The starting design is an antibody Fv set against a gammaproteobacterial aminomethyltransferase C-terminal domain-containing protein, where it lies across several strands and their neighbouring loops. All structures and binding outcomes here are computed predictions, with no experiment behind them.

Target: MARKQTRKLVGFKLDAKSARPLEGHIVLSSSTQADCAITGNVTSCEYSSTLGANIGMAFVGIEQHDVGTKFPIRVDHGEVVMAEVVNLPFYDADNARQEVL

Starting design: VH: QVQLKQSGPGLVQPSQSLSITCTVSGFSLKKYIVHWVRQSPGKGLEWLGLIVSRGQTQYSPAFISRLSISEDNSKSQVFFKMNSLQADDTAIYFCARSNRRLNGYIMDYWGQGTSVTVSS VL: DIVMTQSQKFMSTTVGDRVSITCKASQNIGNYLAWYQQKPGQSPKLLIYSASNRATGVPDRFTGSGSGTDFTLTISNMQSEDLADYFCQQTYSSSSVTFGGGTKLEIK

Structure prediction before any mutation:
């Protein structure tokens, strides 16, 4: 009996004005439906001055993984923010700058 | 120095399991993704799966039924286990890292590889 | 899945030559393309990301170009240490992690 992957790791962006997700904040199947399910979680998020946006990585449900798909994240105080799946644009070979910050 | 150092057997009997340990140094598993990729003459490079901090994994559909990836962050180690090896699983197996805050599939540092032969 | 095709499996060359290695994607992937070098007996090494950006420490004789579906890695003034296998990888889709079949550079 073959095991199936139910979640996929994607890059995402958010408007800089949105409340910023943190690692562990949950991804929902819907922002408005009463029967929404937890379909994933944020693994990282931070502000990118280069892109002018909040960017991160998250596990999302299989139906949420295509580039351009918008998905809801529940952040602190029950607030829901809408992220968009994107390809993040670059390489940082040693990530040393990020560890200092 | 960023390093991914691999250990594990080089010769495996058919139907046995393969276990490889990837020990990392020069970076934190909390901040990077570790991928497993294999290379064979007939199939080239094949992505097998990944692990992100706190043990979250994603597996290739072709391997998900027999592949398990886990980690021990306190020892800076990632563990790869694949069951039921057959002759066409003969390959060099690599661990590789990517930055989880960037495009998580650009693999900037690779382990030295573990050459695995499945004899018939 | 996004299929990455390197149509030339082998290329013969000599030191000093200019060599161009091609990679074709089965759909538009923008500039989300990486190139890797693998010397005999070694693991792959990242050369180029985002189609045209050299990774740290990569000599400027390595140039990546192209976008959309057609990509090229060019090595100018070929050196003996550049004899290796070269692989492309799409970095566009997180649901499909795929590599090109590789191009091996050989001495003529």
């Amino acid at each position: 009996m073959a095991r199936k992957q139910t979640r996929k790791l994607v890059g995402f962006k958010l408007d800089a004005k949105s409340a910023r997700p943190l690692e562990g904040h949950i991804v929902l199947s819907s922002s408005t439906q009463a029967d929404c399910a937890i379909t994933g979680n944020v693994t990282s998020c931070e502000y990118s001055s280069t892109l002018g946006a909040n960017i991160g990585m998250a596990f999302v449900g299989i139906e949420q993984h295509d580039v351009g798909t918008k998905f809801p994240i529940r952040v602190d105080h029950g607030e829901v923010v809408m992220a968009e799946v994107v390809n993040l644009p670059f390489y940082d070979a040693d990530n040393a700058r990020q560890e200092v910050l | 120095q960023v390093q991914l150092k691999q250990s594990g057997p080089g010769l495996v009997q058919p139907s046995q399991s393969l276990s490889i340990t990837c020990t990392v140094s020069g970076f934190s598993l909390k901040k990077y993704i570790v991928h497993w990729v294999r290379q064979s003459p007939g199939k080239g490079l094949e992505w097998l799966g990944l692990i992100v901090s706190r043990g979250q994994t994603q597996y290739s559909p072709a391997f998900i039924s027999r592949l398990s990836i886990s980690e021990d962050n306190s020892k800076s180690q990632v563990f790869f286990k694949m069951n039921s090896l057959q002759a066409d699983d003969t390959a060099i197996y690599f661990c590789a890292r990517s930055n989880r805050r960037l495009n998580g599939y650009i693999m900037d540092y690779w382990g030295q590889g573990t050459s695995v032969t499945v004899s018939s | 899945d996004i299929v990455m095709t390197q149509s030339q499996k082998f290329m013969s060359t000599t030191v000093g030559d200019r060599v161009s290695i091609t990679c074709k994607a089965s759909q538009n992937i923008g500039n989300y393309l990486a190139w890797y070098q693998q010397k005999p007996g070694q693991s792959p090494k990242l050369l180029i990301y985002s189609a045209s950006n050299r990774a740290t420490g990569v000599p400027d004789r390595f140039t990546g170009s192209g976008s959309g579906t057609d990509f090229t890695l060019t090595i100018s003034n070929m050196q003996s240490e550049d004899l290796a296998d070269y692989f492309c990888q799409q970095t566009y889709s997180s649901s499909s992690v795929t590599f090109g079949g590789g191009t091996k550079l050989e001495i003529k």

H: and L: mark the binder's heavy and light chains, and residues without a prefix are the target's. Numbering is sequential along each chain and follows no antibody scheme.

CDR-H2 covers Glu23, Asn41, Thr43 and Phe59, while CDR-H3 forms salt bridges with Glu23 and Glu46 and reaches Phe90. The light chain meets Asn87, and both chains touch Leu9. Each variant is compared with its parent, the best design so far, and only swaps in an improved variant carry forward.

H:Asn99 has no steady contact, and H:Leu102 rests on Phe90 and Tyr91. What is the call on H:Asn99 to Gln with H:Leu102 to Pro: keep, cut or indifferent?

Keep; predicted binding improves, and this becomes the parent. In a shifted pose, H:Gln99 meets Tyr91 and hydrogen-bonds to the Asp92 backbone. H:Pro102 nestles against Gly11, Ile55, Met57 and Leu88, pairing backbones with Leu88. Proline's rigid ring may steady the loop, though either swap could be helping.

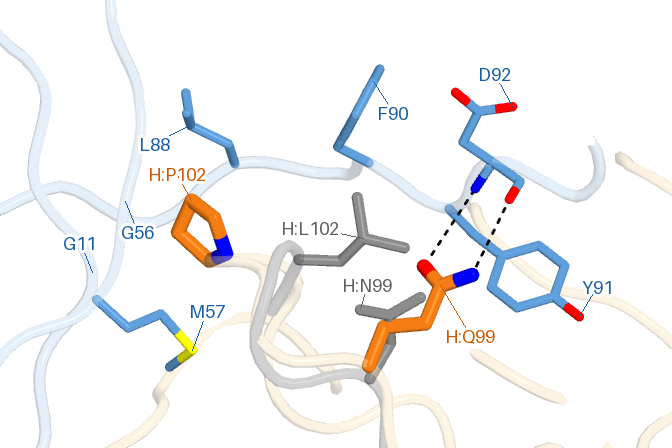
H:Leu102 to Pro and H:Asn99 to Gln near Met57, Leu88 and Tyr91, with old side chains gray, new ones orange and target residues blue. Throughout, dashed lines are the polar contacts of just the one model drawn; the discussion ignores those that don't recur across predictions.

H:Gly104 grazes Leu88, H:Ile106 and H:Asp108 contact Tyr91, and the L:Tyr92 backbone bonds to Asn87. Do H:Gly104 to Asp, H:Ile106 to Pro, H:Asp108 to Gly and L:Tyr92 to Ser make a weaker binder?

Yes, it is predicted to be weaker. The pose shifts and H:Pro106 reaches Leu101, but those Tyr91 contacts, the Asn87 bond and the Glu46 salt bridge disappear. The swaps may distort CDR-H3.

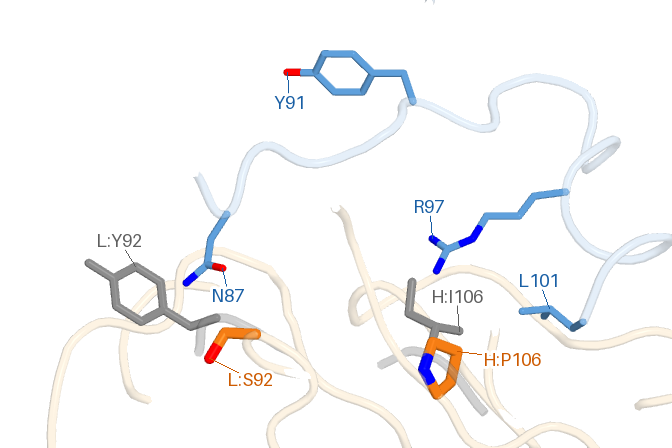
L:Tyr92 to Ser and H:Ile106 to Pro, with Asn87, Tyr91 and Leu101.

H:Gln99 touches Tyr91 and Asp92, while H:Arg100 pairs with Glu23 and hydrogen-bonds to Thr43 and Ser44. Would H:Gln99 to Leu and H:Arg100 to Tyr strengthen the grip?

No, modelled binding stays roughly where it was. H:Leu99 finds no steady partner, while H:Tyr100 bonds to Thr43 and lies against Met57. New packing may offset the lost polar contacts.

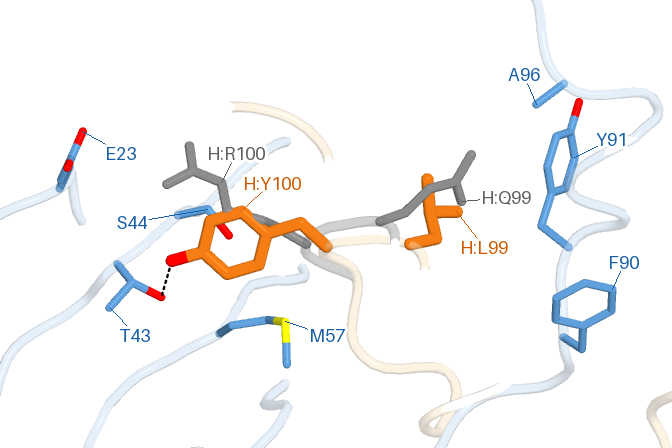
H:Arg100 to Tyr and H:Gln99 to Leu, with Glu23, Thr43, Met57 and Tyr91.

Say we swap H:Val52 to Ile, where valine touches Phe59, and H:Arg100 to His, where arginine holds Glu23, Thr43 and Ser44. Gain, loss or no real change?

A large predicted loss. No reliable pose emerges, so contacts cannot explain it, and the two swaps cannot be judged separately here.

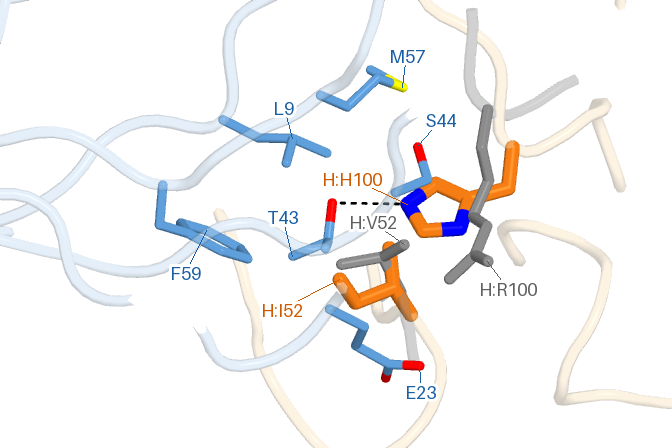
H:Arg100 to His and H:Val52 to Ile, with Glu23, Thr43 and Phe59.

H:Gln99 meets Tyr91, H:Arg100 meets Glu23, and H:Pro102 and H:Tyr105 share Met57. True or false: with H:Gln99 to Asp, H:Arg100 to Pro, H:Pro102 to Leu and H:Tyr105 to Gly, binding falls below the parent's?

True, it is predicted to bind less well. H:Pro100 touches Met57 and H:Leu102 moves to Val100, while the other two lose contact. The loop probably no longer seats as snugly on the strands.

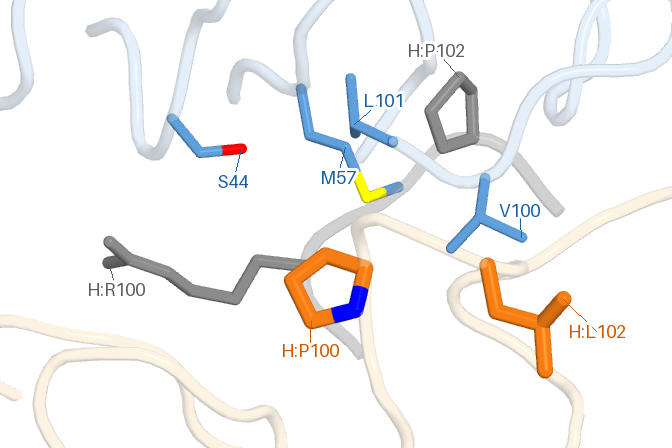
H:Pro102 to Leu and H:Arg100 to Pro near Met57 and Val100, with the parent overlaid on the new pose.

H:Lys31 brushes Glu99, H:Arg54 brushes Glu23, H:Gln56 contacts Asn41 and Phe59, and H:Gln99 meets Tyr91. Would H:Lys31 to Asp, H:Arg54 to Lys, H:Gln56 to Phe and H:Gln99 to Val be worth keeping?

No, predicted binding declines sharply, and the binder cannot be placed with confidence. One possible cause is that phenylalanine cannot supply glutamine's hydrogen bond to Asn41.

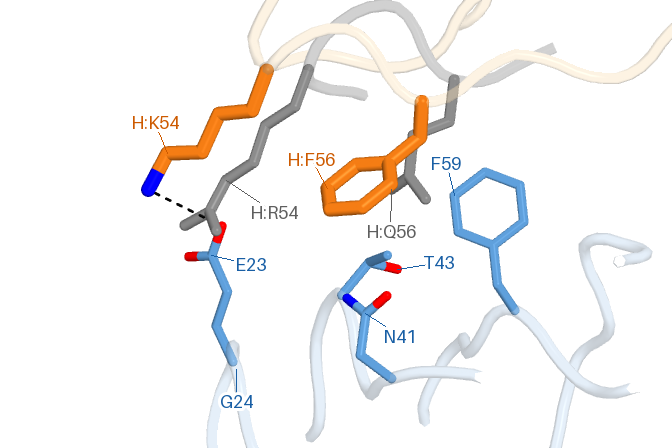
H:Gln56 to Phe and H:Arg54 to Lys, with Glu23, Asn41 and Phe59.

H:Arg100 and H:Arg101 form salt bridges with Glu23 and Glu46, respectively. What is the call on H:Arg100 to His with H:Arg101 to Lys: keep, cut or indifferent?

Keep; predicted binding improves greatly, giving a new parent. H:Lys101 retains the Glu46 bridge. H:His100 gives up Glu23 but fits against Thr43, Ser44 and Met57, hydrogen-bonding to the first two. A compact polar ring seems suited to this partly polar patch, which casts suspicion on H:Ile52 in the earlier histidine variant.

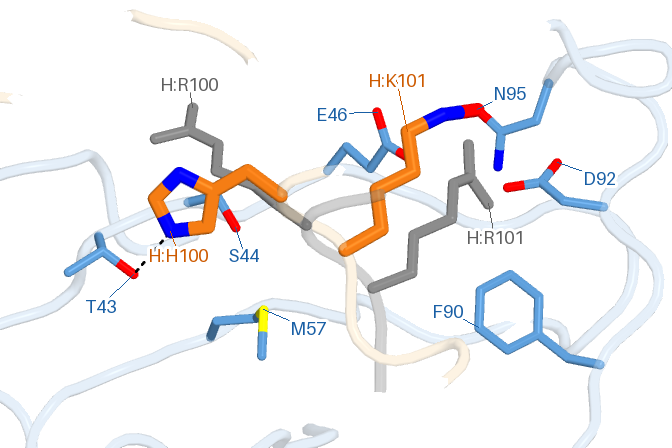
H:Arg101 to Lys and H:Arg100 to His, with Thr43, Ser44, Glu46 and Met57.

The H:Thr57 and H:Tyr59 backbones bond to Gln5, H:Asp108 now has no steady contact, and L:Tyr32 lies along Asn87 to Pro89. Do H:Thr57 to Leu, H:Tyr59 to Trp, H:Asp108 to Gly and L:Tyr32 to Glu weaken the binder?

Yes, it is predicted to be far weaker, with no dependable pose. Glutamate may be a poor substitute for an aromatic ring against Leu88 and Pro89.

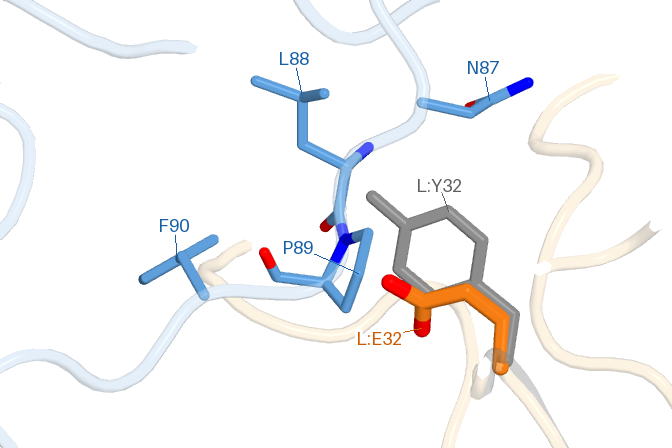
L:Tyr32 to Glu near Asn87, Leu88 and Pro89, overlaid on the parent's pose.

H:Leu50 presses on Leu9, and H:Gln56 bonds to Asn41 beside Phe59. Would H:Leu50 to Ala and H:Gln56 to Asp strengthen the grip?

No, the computed grip is much weaker and the placement uncertain. Both replacements are shorter and may fall short of their partners.

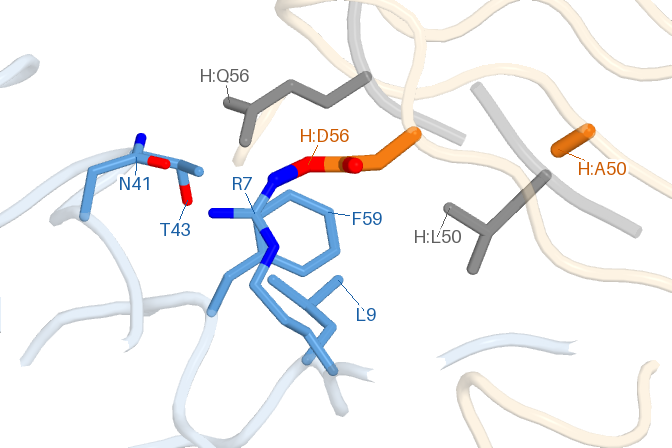
H:Gln56 to Asp and H:Leu50 to Ala, with Leu9, Asn41 and Phe59.

Say we swap H:Leu50 to Met, at the Leu9 contact, and H:Arg54 to Lys, where arginine now forms a salt bridge with Glu23. Gain, loss or no real change?

No real change is predicted. H:Met50 still covers Leu9, and H:Lys54 touches Glu23 without the bridge. H:Val52 gains contact with Leu9 and Thr43, perhaps compensating.

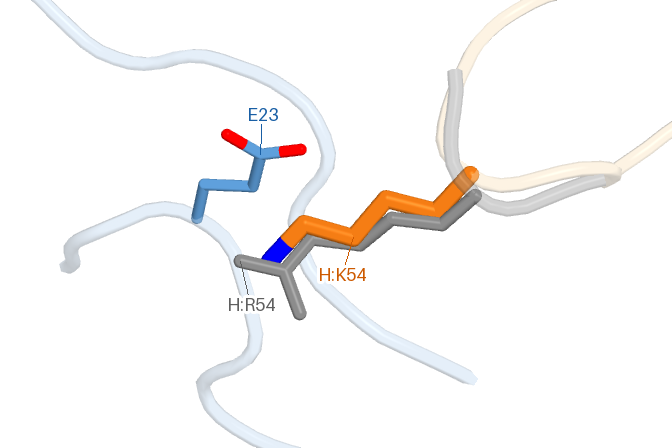
H:Arg54 to Lys beside Glu23.

H:His100 sits on Thr43, Ser44 and Met57, and L:Ser94 bonds to the Leu9 backbone. True or false: with H:His100 to Arg and L:Ser94 to Gly, binding falls below the parent's?

True, modelled binding drops. Arginine regains Glu23 but loses histidine's packing, and glycine loses the Leu9 bond. Either loss could outweigh the restored salt bridge.

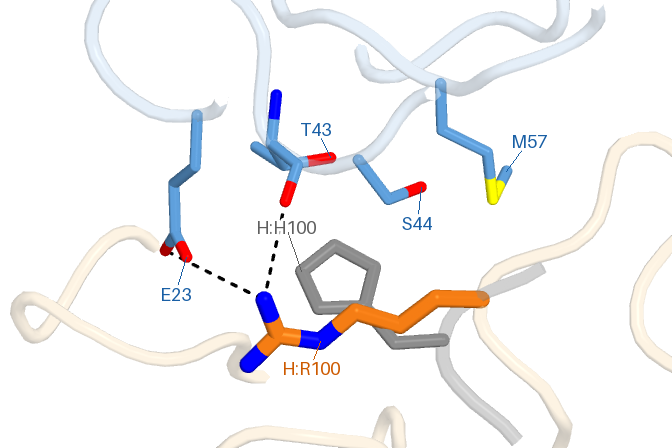
H:His100 to Arg, with Glu23, Thr43, Ser44 and Met57.

H:Gln58 touches Gln5, Lys8 and Leu9, H:Gln99 grazes Ala96, H:His100 holds Thr43, and H:Pro102 covers Gly11, Ile55 and Gly56. Would H:Gln58 to Glu, H:Gln99 to Ser, H:His100 to Gln and H:Pro102 to Met be worth keeping?

No, predicted binding declines. H:Glu58 gains a salt bridge with Lys8, and H:Gln100 keeps histidine's partners. However, H:Met102 moves to Pro89 and H:Tyr105 leaves Leu9 and Met57, so lost packing is the likelier cause.

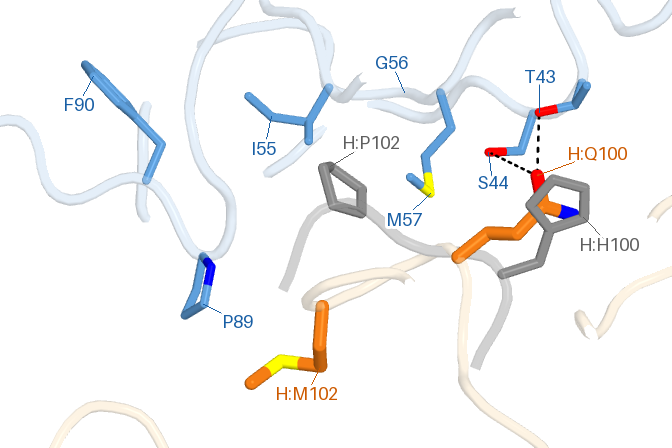
H:His100 to Gln and H:Pro102 to Met, with Thr43, Ile55, Met57 and Pro89.

H:Lys101 pairs with Glu46, H:Asn103 touches Phe90, H:Ile106 has no steady partner, and L:Ser94 bonds to the Leu9 backbone. What is the call on H:Lys101 to Arg, H:Asn103 to Val, H:Ile106 to Val and L:Ser94 to Pro: keep, cut or indifferent?

Keep; computed binding improves, and this becomes the parent. H:Arg101 holds Glu46, H:Val103 meets Leu88, and L:Pro94 settles on Leu9, Val10 and Met57, while H:Val106 stays unengaged. The shifted pose also pairs the H:Gly104 and Leu88 backbones. Matching nonpolar side chains to a nonpolar surface probably helps, though no swap is isolated.

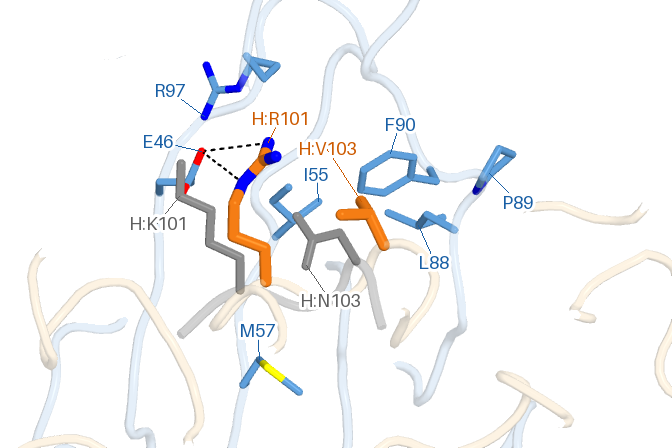
H:Lys101 to Arg and H:Asn103 to Val, with Glu46, Leu88 and Phe90.

H:Thr57 skims Phe59, H:Pro102 and H:Gly104 pair backbones with Leu88, and L:Pro94 covers Leu9, Val10 and Met57. Do H:Thr57 to Ser, H:Pro102 to Leu, H:Gly104 to Asn and L:Pro94 to Leu weaken the binder?

Yes, by a wide predicted margin. Both backbone bonds to Leu88 vanish, H:Leu102 retains only Ile55, and L:Leu94 only Val10. Proline and glycine may support loop shapes that their replacements do not.

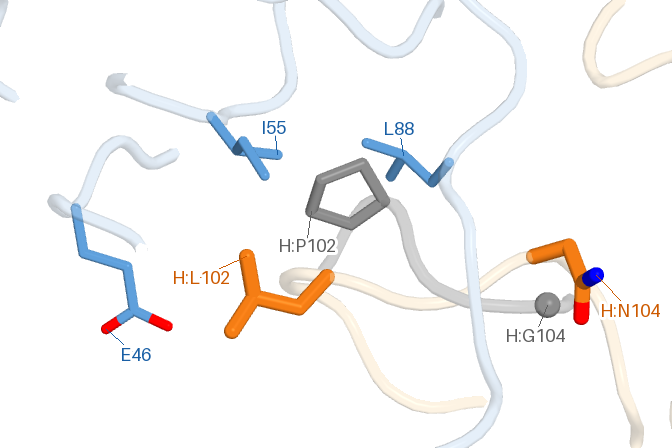
H:Pro102 to Leu and H:Gly104 to Asn near Ile55 and Leu88, with the parent overlaid on the new pose.

H:Arg101 pairs with Glu46, L:Tyr49 leans on Phe90, L:Ser50 skims it, and L:Pro94 covers Leu9. Would H:Arg101 to Leu, L:Tyr49 to Asn, L:Ser50 to Glu and L:Pro94 to Asp strengthen the grip?

No, the predicted grip weakens greatly. The binder adopts a different pose, with H:Leu101 on Leu28 and L:Asp94 paired with Arg74 but close to the like-charged Asp76. Removing a salt bridge and putting charge on a nonpolar patch probably disfavor the original site.

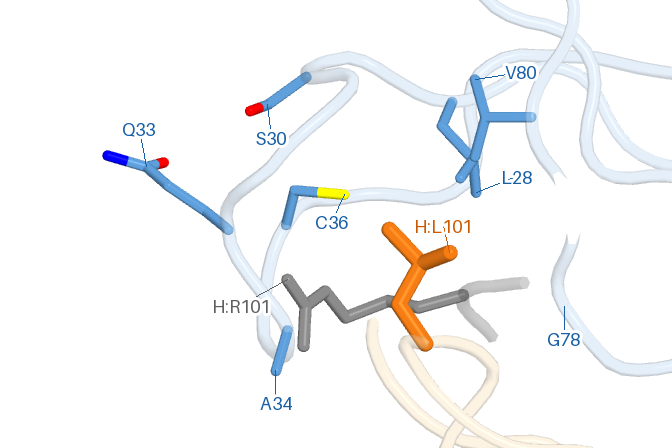
H:Arg101 to Leu near Leu28, with the parent overlaid on the new pose.

H:Arg54 pairs with Glu23, H:Pro102 and H:Val103 engage Leu88, and L:Pro94 covers Leu9. Say we swap H:Arg54 to Gly, H:Pro102 to Leu, H:Val103 to Asn and L:Pro94 to Ser. Gain, loss or no real change?

A large computed loss, with no trustworthy pose. Losing both prolines may loosen the loops just as the Glu23 bridge is removed.

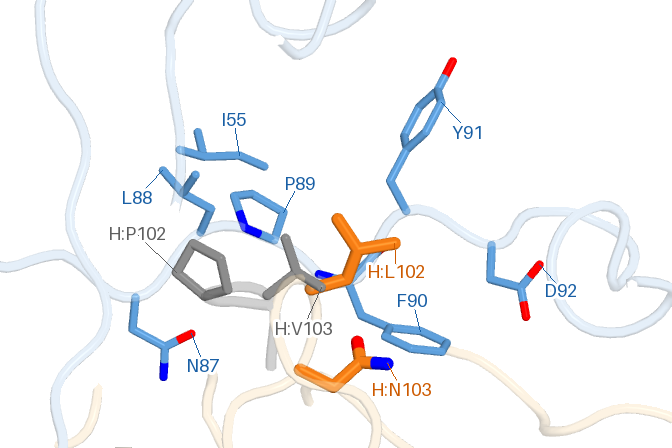
H:Pro102 to Leu and H:Val103 to Asn near Ile55, Leu88 and Phe90, overlaid on the parent's pose.

H:Arg54 holds Glu23, H:Val103 touches Leu88, H:Tyr105 spans Met57 and Asn87, and L:Tyr49 meets Phe90. True or false: with H:Arg54 to Trp, H:Val103 to Ala, H:Tyr105 to Phe and L:Tyr49 to Leu, binding falls below the parent's?

True, it is predicted to bind far less well. H:Trp54 hydrogen-bonds to Glu23, but H:Ala103 leaves Leu88, H:Phe105 moves to Leu9, and L:Leu49 loses Phe90. The H:Gly104 bond to Leu88 also goes, suggesting that the smaller side chains release this target loop.

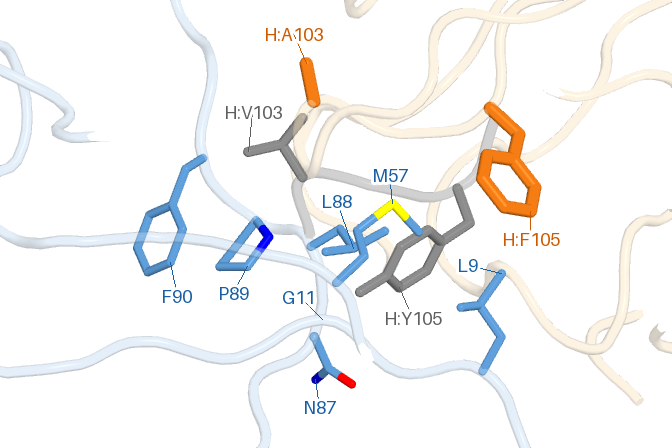
H:Val103 to Ala and H:Tyr105 to Phe, with Leu9, Met57, Asn87 and Leu88.

H:Gly26 has no steady contact, H:Pro102 covers Gly11, Ile55 and Gly56, L:Ser93 brushes Asn87, and L:Ser95 bonds to the Leu9 backbone. Would H:Gly26 to Asn, H:Pro102 to Glu, L:Ser93 to Arg and L:Ser95 to Arg be worth keeping?

No, predicted binding falls steeply, and the pose is unresolved. Long, charged side chains probably fit poorly where proline and serine sit close against the target.

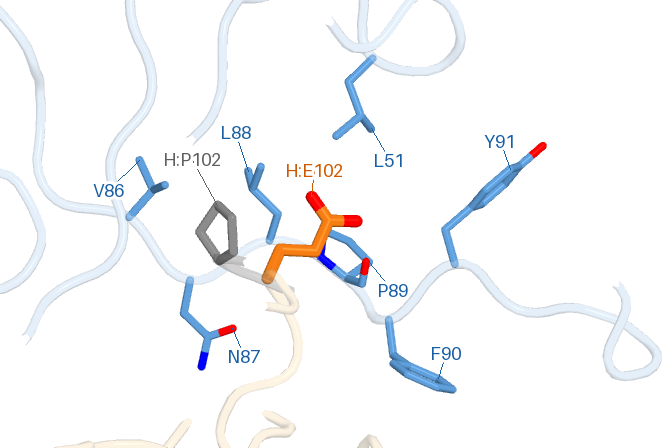
H:Pro102 to Glu near Asn87, Leu88 and Phe90, overlaid on the parent's pose.

The best design overall carries H:Gln99, H:His100, H:Pro102, H:Val103, H:Val106 and L:Pro94, with H:Arg101 restored. It is predicted to bind far better than the start, and its interface is modelled with confidence.

Final design: VH: QVQLKQSGPGLVQPSQSLSITCTVSGFSLKKYIVHWVRQSPGKGLEWLGLIVSRGQTQYSPAFISRLSISEDNSKSQVFFKMNSLQADDTAIYFCARSQHRPVGYVMDYWGQGTSVTVSS VL: DIVMTQSQKFMSTTVGDRVSITCKASQNIGNYLAWYQQKPGQSPKLLIYSASNRATGVPDRFTGSGSGTDFTLTISNMQSEDLADYFCQQTYSPSSVTFGGGTKLEIK

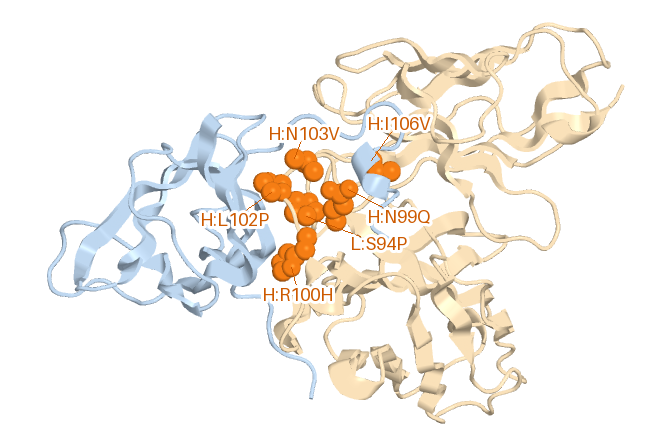
The final complex, with the target pale blue, the binder pale orange and side chains that differ from the start as orange spheres.

What does this target want from a binder?

The predictions favor compact, nonpolar side chains at the centre: H:Pro102 against Gly11, Ile55 and Gly56, H:Val103 on Leu88, and L:Pro94 on Leu9, Val10 and Met57. H:Gly104 supplies backbone bonds to Asn87 and Leu88, and H:Tyr105, L:Tyr32 and L:Tyr49 line the same target loop. Around this centre, they favor histidine at H:100 for Thr43 and Ser44, a positive charge at H:101 for Glu46, glutamine at H:56 for Asn41, and leucine or methionine at H:50 for Leu9. Individual salt bridges to Glu23 appear more negotiable.

Because the swaps come in groups, these preferences are inferences. The predictions argue against replacing either proline, putting charge on the nonpolar centre, or shrinking the side chains that hold Leu9 and the loop from Asn87 to Phe90.